# Recognizing a SAF domain with an antibody Fv

The binding site on this SAF domain-containing protein from Pseudomonadota posed a problem of mixed chemistry. Aromatic rings, prolines and valines lay among charged side chains and exposed backbone, so an antibody had to cover nonpolar surface without stranding polar groups away from water.

Target sequence: MKTAWQALGQVDYAVKSSEQGNLKFRRSLYFVKDLQPGDLITPDAVRSVRPAFGLAPKYLASILGCRLVQPVTYGCPVTWEVLDKTAG

Starting antibody: VH: EVQLVESGGGLVQPGGSLRLSCAASGFTVLFKPVHWVRQAPGKGLEWVAYILGYSSDTSYADSVKGRFTISADTSKNTAYLQMNSLRAEDTAVYYCARLGLYPVGVSGDEFVLVIDYWGQGTLVTVSS VL: DIQMTQSPSSLSASVGDRVTITCRASQSIGGDLAWYQQKPGKAPKLLIYSASSLYSGVPSRFSGSRSGTDFTLTISSLQPEDFATYYCQQNYGIPFTFGQGTKVEIK

Co-folded model of the target and the binder:
């Protein structure tokens, strides 16, 4: 796996949207709990898995404590669209 | 219960087009990627494409890029595969499938994604 | 792309035999390997995920193991319902790729 494709449970880089196909070898964040709108993201609710269909692991600190704006279920990728942009 | 039901297969001439549907139940295509995998008669399995309905994030196998388009209608919980400029080598049973998330090991801290459910398949035949 | 080389292409065995199928990845994929069973006219079914984890409802006669980039599916005592084609699949990255398949025929 090349640098852009490395497993990134440790360190990650922001990548341009035009390179999204290359994210498929990278780890990304997934929910491991069902959550409802208004629930806070806690460390036990999210894990880094492969392949990359969700946010890069470097965003984990940014999303802890955010509230959901819609329901999510176990095995859903974490995306910006399910998070309350104004909460932390 | 998780189900995927493909439809839209049939006989088509080379250069023609066909649209396949994958109706999902027991999960939402909005949050779980739907994949298409095909199998030519008497041959092995070939991954074709995926979509994540929420972001419309897509990817395609090189063999179909520029000819096939995957899409989703989340209100109908259905994914579609639009196949254009069909060739004889596209003849196959087309399966839709989903990824499920499963724990690994005794610690419960690691997880993997794996194709866990497949539809029954729909046959596409490209022949003059 | 990650290539999966599966062997043998086919085999014949008797009920009760131990059957071993191997799959080699063209690069390191960790344990990100699944095994599928496919019977004629049917969709594949998941047997093993993460190289060695048995999927729910799969008989315990099925097992998987890994040594580096070499992966093995074992059927400890072949049953008549195990007549099928078996595929390995790497889920380390997109595109997902499959081995060529191993057809198991019961004598």

The structures and binding changes alike came from a computer model's assessment of each variant, not from measurement. Each design added mutations to the best one so far, called the working design. Antibody residues are marked heavy or light, and numbering is sequential along each chain.

## 1. Heavy P33A, heavy L113P and light Y92I

This design was expected to be a much weaker binder than the starting antibody and was discarded. Originally, heavy P33 lay against target F53, heavy L113 covered target Y30, V49 and P51, and light Y92 met target F25 and R50. The variant could not be placed reliably. Trimming nonpolar side chains in three loops may have removed too much support, but no single mutation could be blamed.

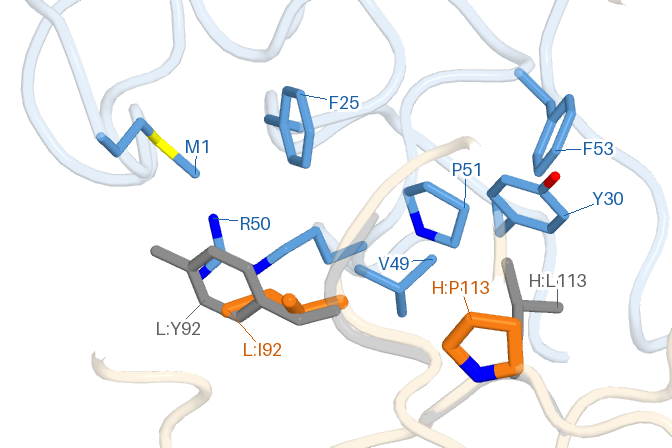
Heavy L113P and light Y92I laid onto the earlier pose near target F25, Y30, V49, R50 and P51, with old side chains gray, new ones orange and target residues blue. These views use one predicted model apiece and draw its polar contacts as dashes; the text goes by what most predictions agree on, which may be fewer bonds.

## 2. Heavy L101K, heavy Y102H and light F96L

A much weaker binder was again expected, and the starting antibody stayed. Heavy L101, in CDR-H3, had rested on target V49, Y74 and G75 while its backbone hydrogen-bonded to Y74. Heavy Y102 had only grazed target Y74, and light F96 had covered target P51. No dependable pose emerged, but the cost of burying lysine's charge in the leucine's place was a plausible cause.

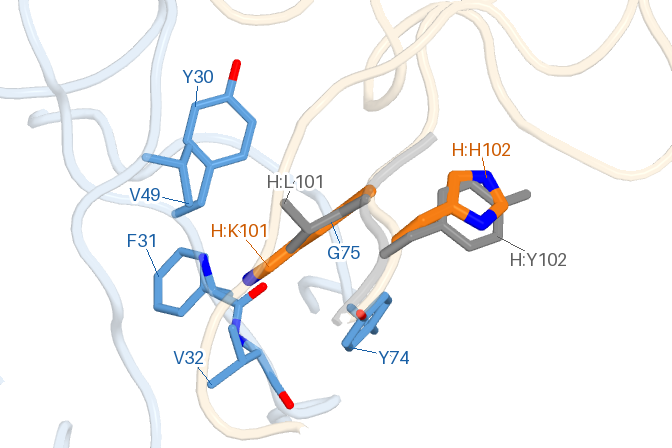
Heavy L101K and Y102H laid onto the earlier pose near target V49, Y74 and G75.

## 3. Heavy K32F and Y54S

This pair was expected to make a stronger binder and became the working design. In CDR-H1, heavy position 32 traded a hydrogen bond to the backbone of target Y74 for packing against G75 and C76. In CDR-H2, heavy Y54 had covered target T79, E81 and V82 and bonded to the E81 backbone, whereas serine only brushed T79 and E81. The new ring may have suited the flat surface at the glycine, or the tyrosine may have fitted awkwardly; the effects were not separated.

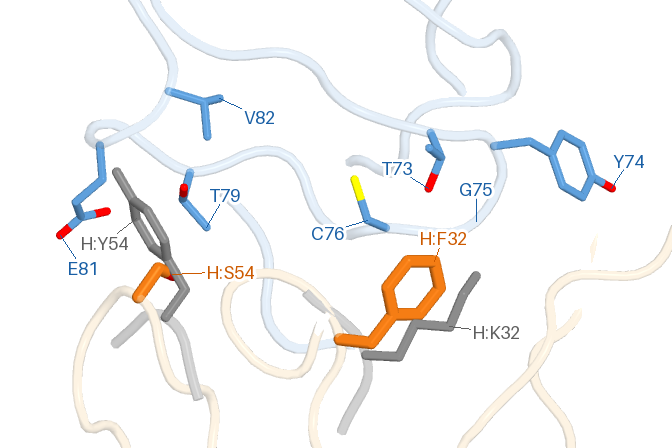
Heavy K32F and Y54S with target Y74, G75, C76, T79, E81 and V82.

## 4. Heavy L101F and P103Q

The result was expected to be a much weaker binder and was set aside. Heavy F101 added target Y30 and V32 to the leucine's contacts but lost the backbone hydrogen bond to Y74, and heavy F32 came away from target G75. Heavy position 103 skimmed target Y74 before and after. The larger ring probably displaced the loop, touching more of the target while fitting it less well.

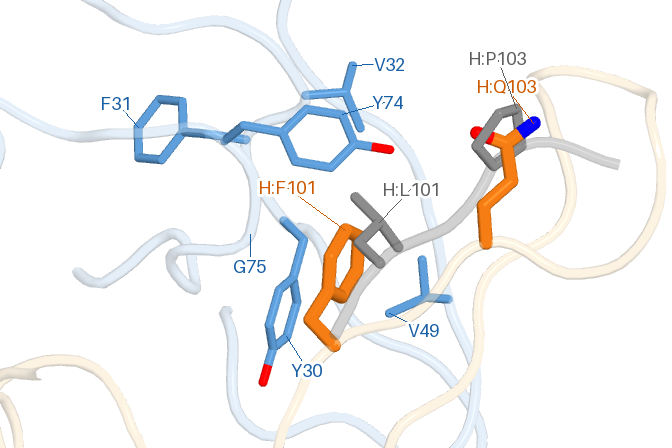
Heavy L101F and P103Q with target Y30, V32, V49, Y74 and G75.

## 5. Heavy G108S, heavy F111Y and light G93R

Expected to be a weaker binder, this design was not kept. Heavy Y111 met target V32, R47 and Y74 just as phenylalanine had, and heavy position 108 stayed off the target. Light R93 packed against target F25, where glycine had grazed F25 and P51. These contacts did not explain the decline, though losing flexible glycines or adding positive charge near a basic patch might have mattered.

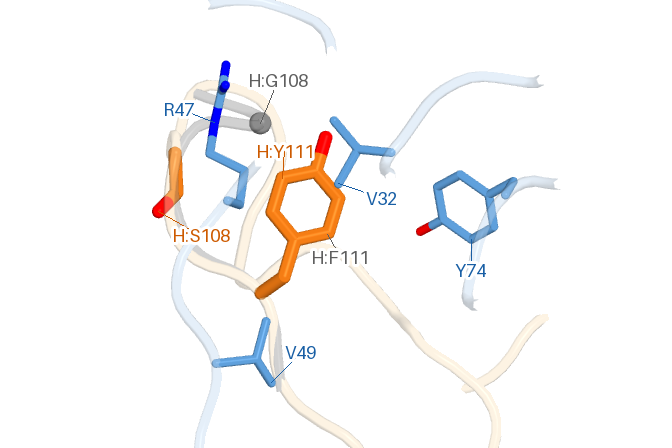
Heavy F111Y and G108S with target V32, R47, V49 and Y74.

## 6. Heavy D57S, L101G and L113I

These mutations were expected to give a much weaker binder and were dropped. Heavy D57 had no stable contact, whereas heavy L101 and L113 both bore on target V49 and its surroundings. The variant's placement was uncertain. Glycine presumably left a hollow beside target Y74 and loosened the loop, while isoleucine's branch near the backbone may have altered the fit against target Y30.

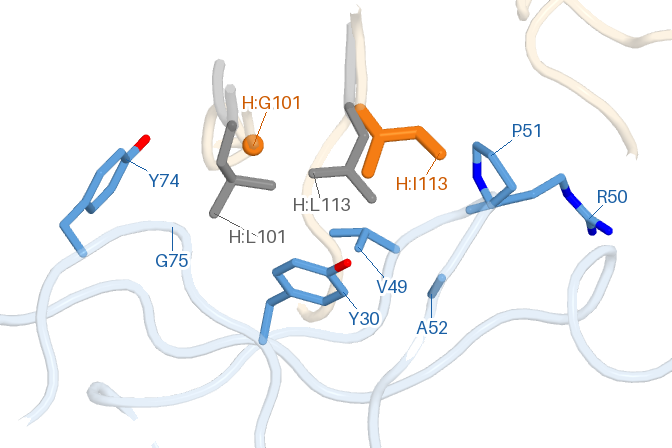
Heavy L113I and L101G laid onto the earlier pose near target Y30, V49, P51 and Y74.

## 7. Heavy S54G, heavy L99V and light Y92G

A weaker binder was expected, so the working design stood. Heavy V99 fell short of target F53, which leucine had reached. Light G92 gave up the tyrosine's packing against target R50 and merely brushed K24 and F25, and heavy G54 lost faint contacts with target T79 and E81. Although heavy F31 gained target V72, the loss of nonpolar cover probably weighed more.

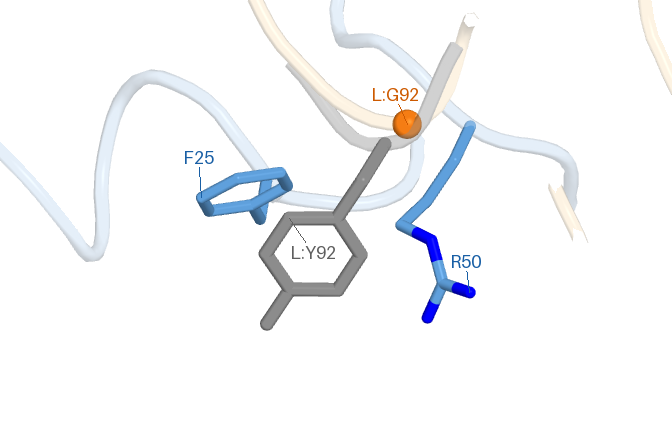
Light Y92G with target F25 and R50.

## 8. Heavy D57S, light D32T and light F96G

This design was expected to bind about as well as the working design and was not adopted. Light T32 lost the aspartate's salt bridge to target R50, light G96 let go of target P51, and heavy position 57 remained out of contact. Light I94 picked up target P51, perhaps compensating. The salt bridge seemed dispensable here, as can happen when an ion pair barely repays the cost of shedding water.

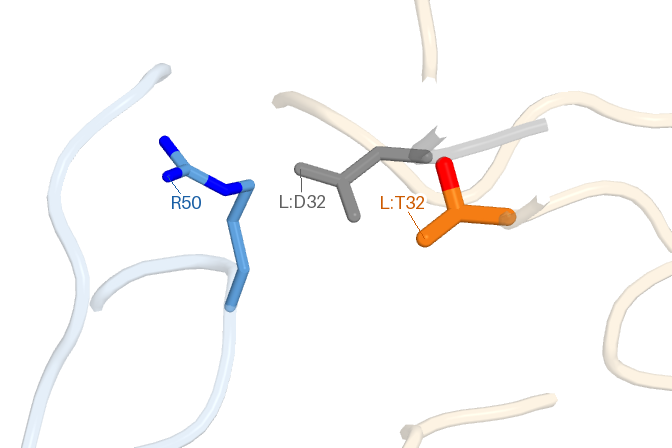
Light D32T with target R50.

## 9. Heavy F31D, S55M and Y102R

The expectation was a much weaker binder, and none of these mutations was retained. Heavy F31 had spanned target Q70, C76 and V82, but aspartate reached only C76. Heavy M55 packed against target T79, heavy R102 still only grazed target Y74, and light F96 lost target P51. A carboxylate on a largely nonpolar patch was a likely liability, although it was not tested alone.

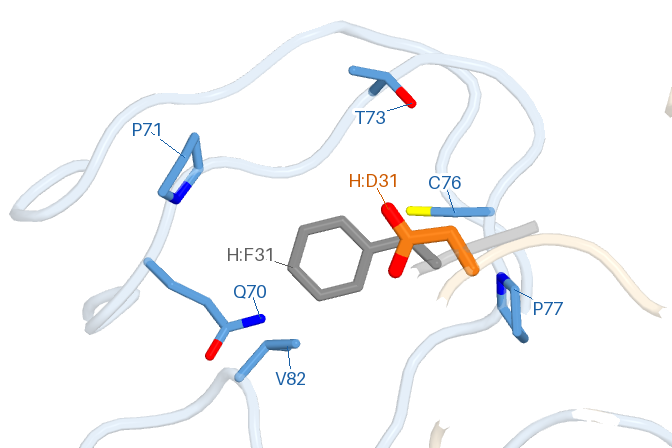
Heavy F31D with target Q70, C76 and V82.

## 10. Heavy F32T, H35F and D57Q

Expected binding was essentially unchanged, and so the working design remained. Heavy T32 lost the ring's contacts with target G75 and C76. Heavy F35 only brushed target F53, against which histidine had packed, and heavy Q57 came just within reach of it. Heavy F31 lost target V82, while light I94 gained target P51. The ring at heavy position 32 was therefore not essential in this combination.

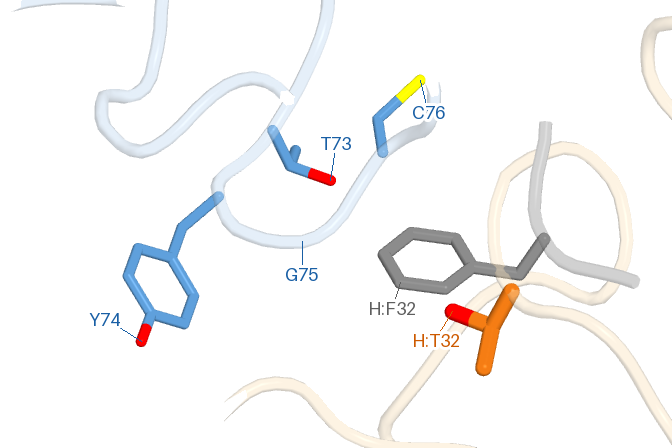
Heavy F32T with target T73, Y74, G75 and C76.

## 11. Heavy F31L, heavy V112S and light Y92F

This combination was expected to be a stronger binder and was carried forward. Heavy L31 kept target C76 and exchanged Q70 and V82 for V72. Light F92 covered target F25 as well as R50, while heavy position 112 stayed off the target. Elsewhere, heavy S54 gained a hydrogen bond to target T79, and light F96 reached target F53. Nonpolar groups seemed better seated on both chains, though the credit could not be divided.

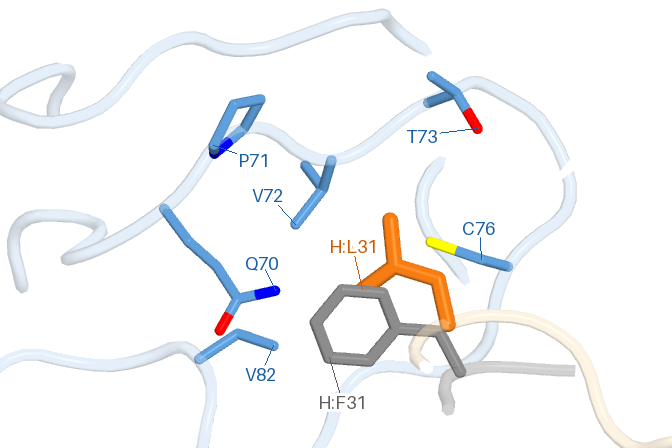
Heavy F31L with target Q70, V72, C76 and V82.

## 12. Heavy L31I, P33L and L113P

A much weaker binder was expected, and the design was discarded. Heavy I31 and L33 kept their predecessors' partners, but heavy P113 lost target Y30 and V49, retaining only P51. Despite some new packing elsewhere, heavy L101 lost its backbone bond to target Y74, heavy H35 left target F53, and light I2 left target F25. Proline, also placed at heavy position 113 in design 1, constrains the backbone and may have distorted CDR-H3.

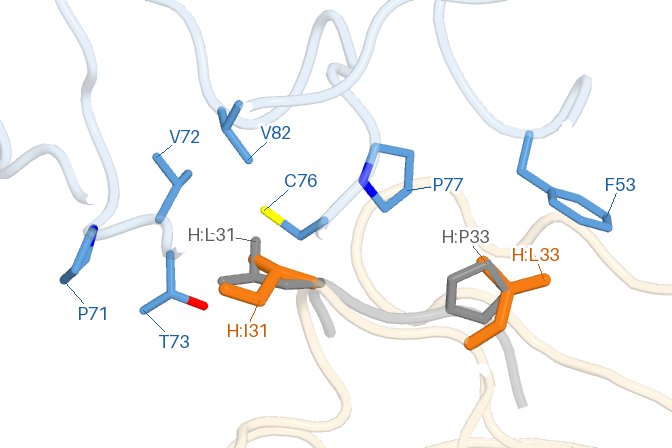
Heavy L31I and P33L with target F53, V72, C76 and P77.

## 13. Heavy L30Y, heavy F111Y and light N91L

Together these were expected to yield a stronger binder, which became the working design. Heavy Y30 lay against target Q70, which leucine had hardly reached. Heavy Y111 kept target V32, R47 and Y74, light L91 grazed target P51 but no longer R50, and light I94 lost target K24. The broader ring at heavy position 30 was a plausible contributor. Heavy F111Y had also appeared in design 5, with the opposite outcome, so its own effect was unclear.

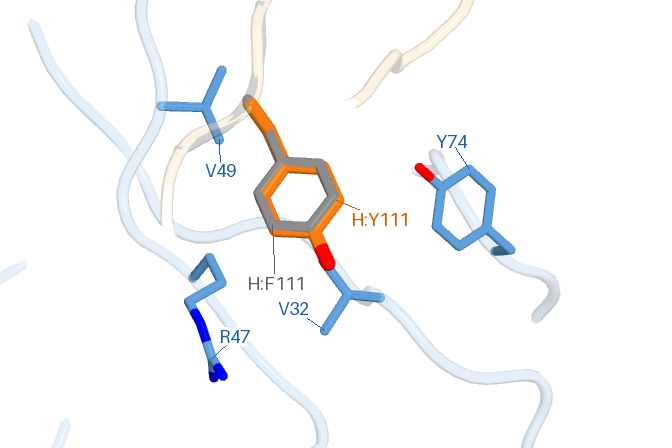
Heavy F111Y with target V32, R47, V49 and Y74.

## 14. Heavy V114S, light G30D and light F96L

The design was expected to be a stronger binder, and all three mutations were kept. Light D30, in CDR-L1, formed a salt bridge to target R50 where glycine had made no lasting contact. Light L96 held target P51 but released F53, and heavy position 114 remained off the target. Arginine can engage more than one carboxylate, so adding an acid near light D32 may have helped, although this was not isolated.

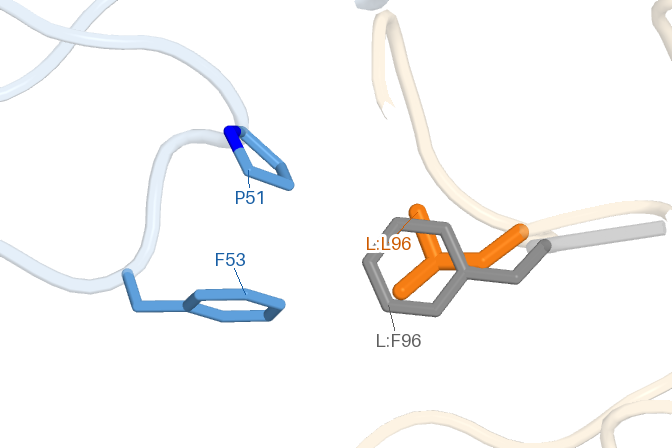
Light F96L with target P51 and F53.

## 15. Heavy D57G, Y102F and G108P

Neither a stronger nor a weaker binder was expected, and the mutations were left behind. Heavy positions 57 and 108 had no stable target partner before or after, and heavy F102 skimmed target Y74 as tyrosine had. A salt bridge appeared between light D1 and target K24 without evident benefit.

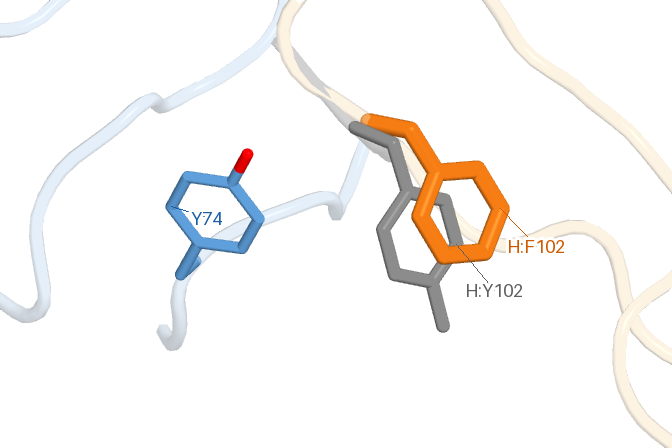
Heavy Y102F with target Y74.

## 16. Heavy F32I and light I94M

This pair was expected to make a weaker binder and was rejected. Heavy I32 kept target C76 but lost G75. Light M94 retained target F53 and added P51 and a hydrogen bond between its backbone and that of target K24, while light L96 lost target P51. Since threonine had been tolerated at heavy position 32, the missing ring was an incomplete explanation; methionine may also have unsettled CDR-L3.

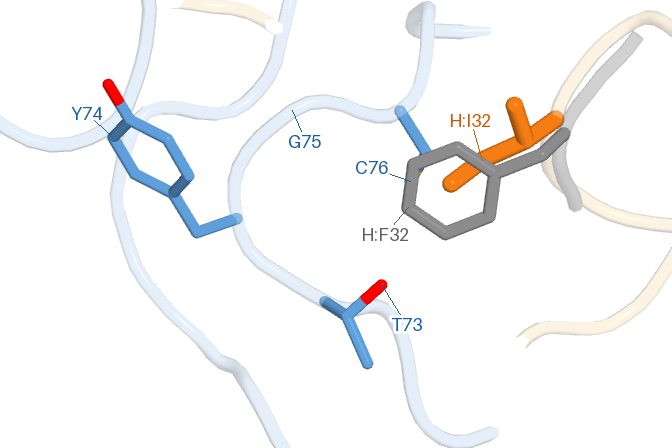
Heavy F32I with target T73, Y74, G75 and C76.

## 17. Heavy G53A, G100V and P103Q

The variant was expected to be a comparable binder and was not taken up. Heavy positions 53 and 100 stayed clear of the target, and heavy Q103, like proline, grazed target Y74. Light D1 gained a salt bridge to target K24, while heavy D109 lost a backbone hydrogen bond to target R47. Tolerance of heavy P103Q here pointed to heavy L101F as the likelier problem in design 4.

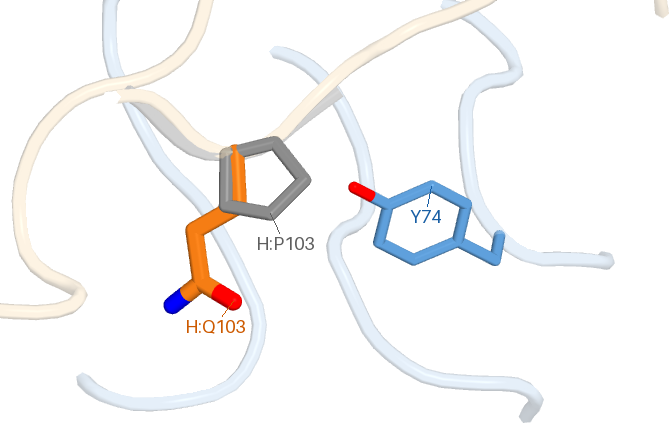
Heavy P103Q with target Y74.

## 18. Heavy Y102F and S107N

Little change in binding was expected, and the working design was retained. Heavy position 102 barely reached target Y74 with or without its hydroxyl, and heavy position 107 found no steady partner as serine or asparagine. Both seemed peripheral to recognition.

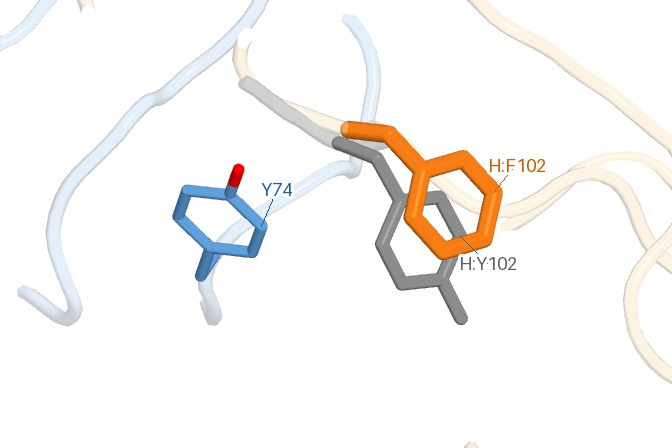
Heavy Y102F beside target Y74.

## What the target wanted from a binder

Design 14 was the best overall. It had a confidently predicted interface and was expected to be a much stronger binder than the starting antibody. It carried heavy L30Y, F31L, K32F, Y54S, F111Y, V112S and V114S, with light G30D, N91L, Y92F and F96L.

Final antibody: VH: EVQLVESGGGLVQPGGSLRLSCAASGFTVYLFPVHWVRQAPGKGLEWVAYILGSSSDTSYADSVKGRFTISADTSKNTAYLQMNSLRAEDTAVYYCARLGLYPVGVSGDEYSLSIDYWGQGTLVTVSS VL: DIQMTQSPSSLSASVGDRVTITCRASQSIDGDLAWYQQKPGKAPKLLIYSASSLYSGVPSRFSGSRSGTDFTLTISSLQPEDFATYYCQQLFGIPLTFGQGTKVEIK

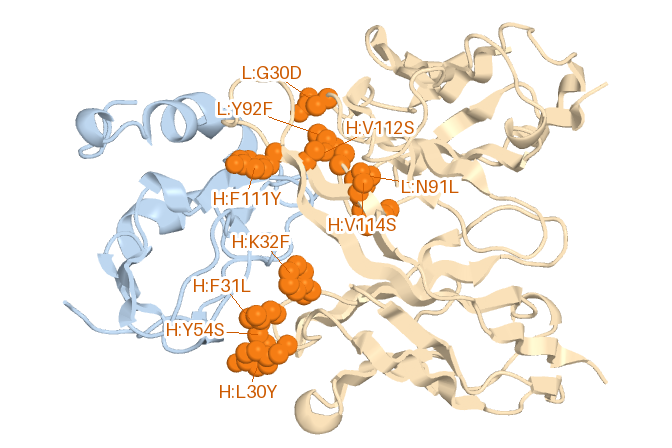
The final complex, with the target pale blue, the antibody pale orange and side chains that differ from the start as orange spheres.

The predictions favored keeping leucines at heavy positions 101 and 113 over target Y30, V49, P51 and Y74, together with the backbone hydrogen bond to Y74 and a neighboring aromatic ring at heavy 111. Along target Q70 to C76, they favored tyrosine at heavy 30, leucine at heavy 31 and, less strictly, phenylalanine at heavy 32. A small polar serine at heavy 54 could bond to target T79.

Target F53 was surrounded by heavy P33, H35, Y50 and L99 and light I94. At target R50, the favored arrangement combined phenylalanine at light 92, which also covered target F25, with aspartates at light 30 and 32, although the latter had been dispensable in one design.

The predictions disfavored designs with a charge, a ring or glycine at heavy 101, proline at heavy 113, an acid at heavy 31, or no ring at light 92. Because mutations came in groups, each preference remained an inference. Overall, well-fitted nonpolar side chains on an undisturbed CDR-H3 appeared to matter more than simply adding contacts.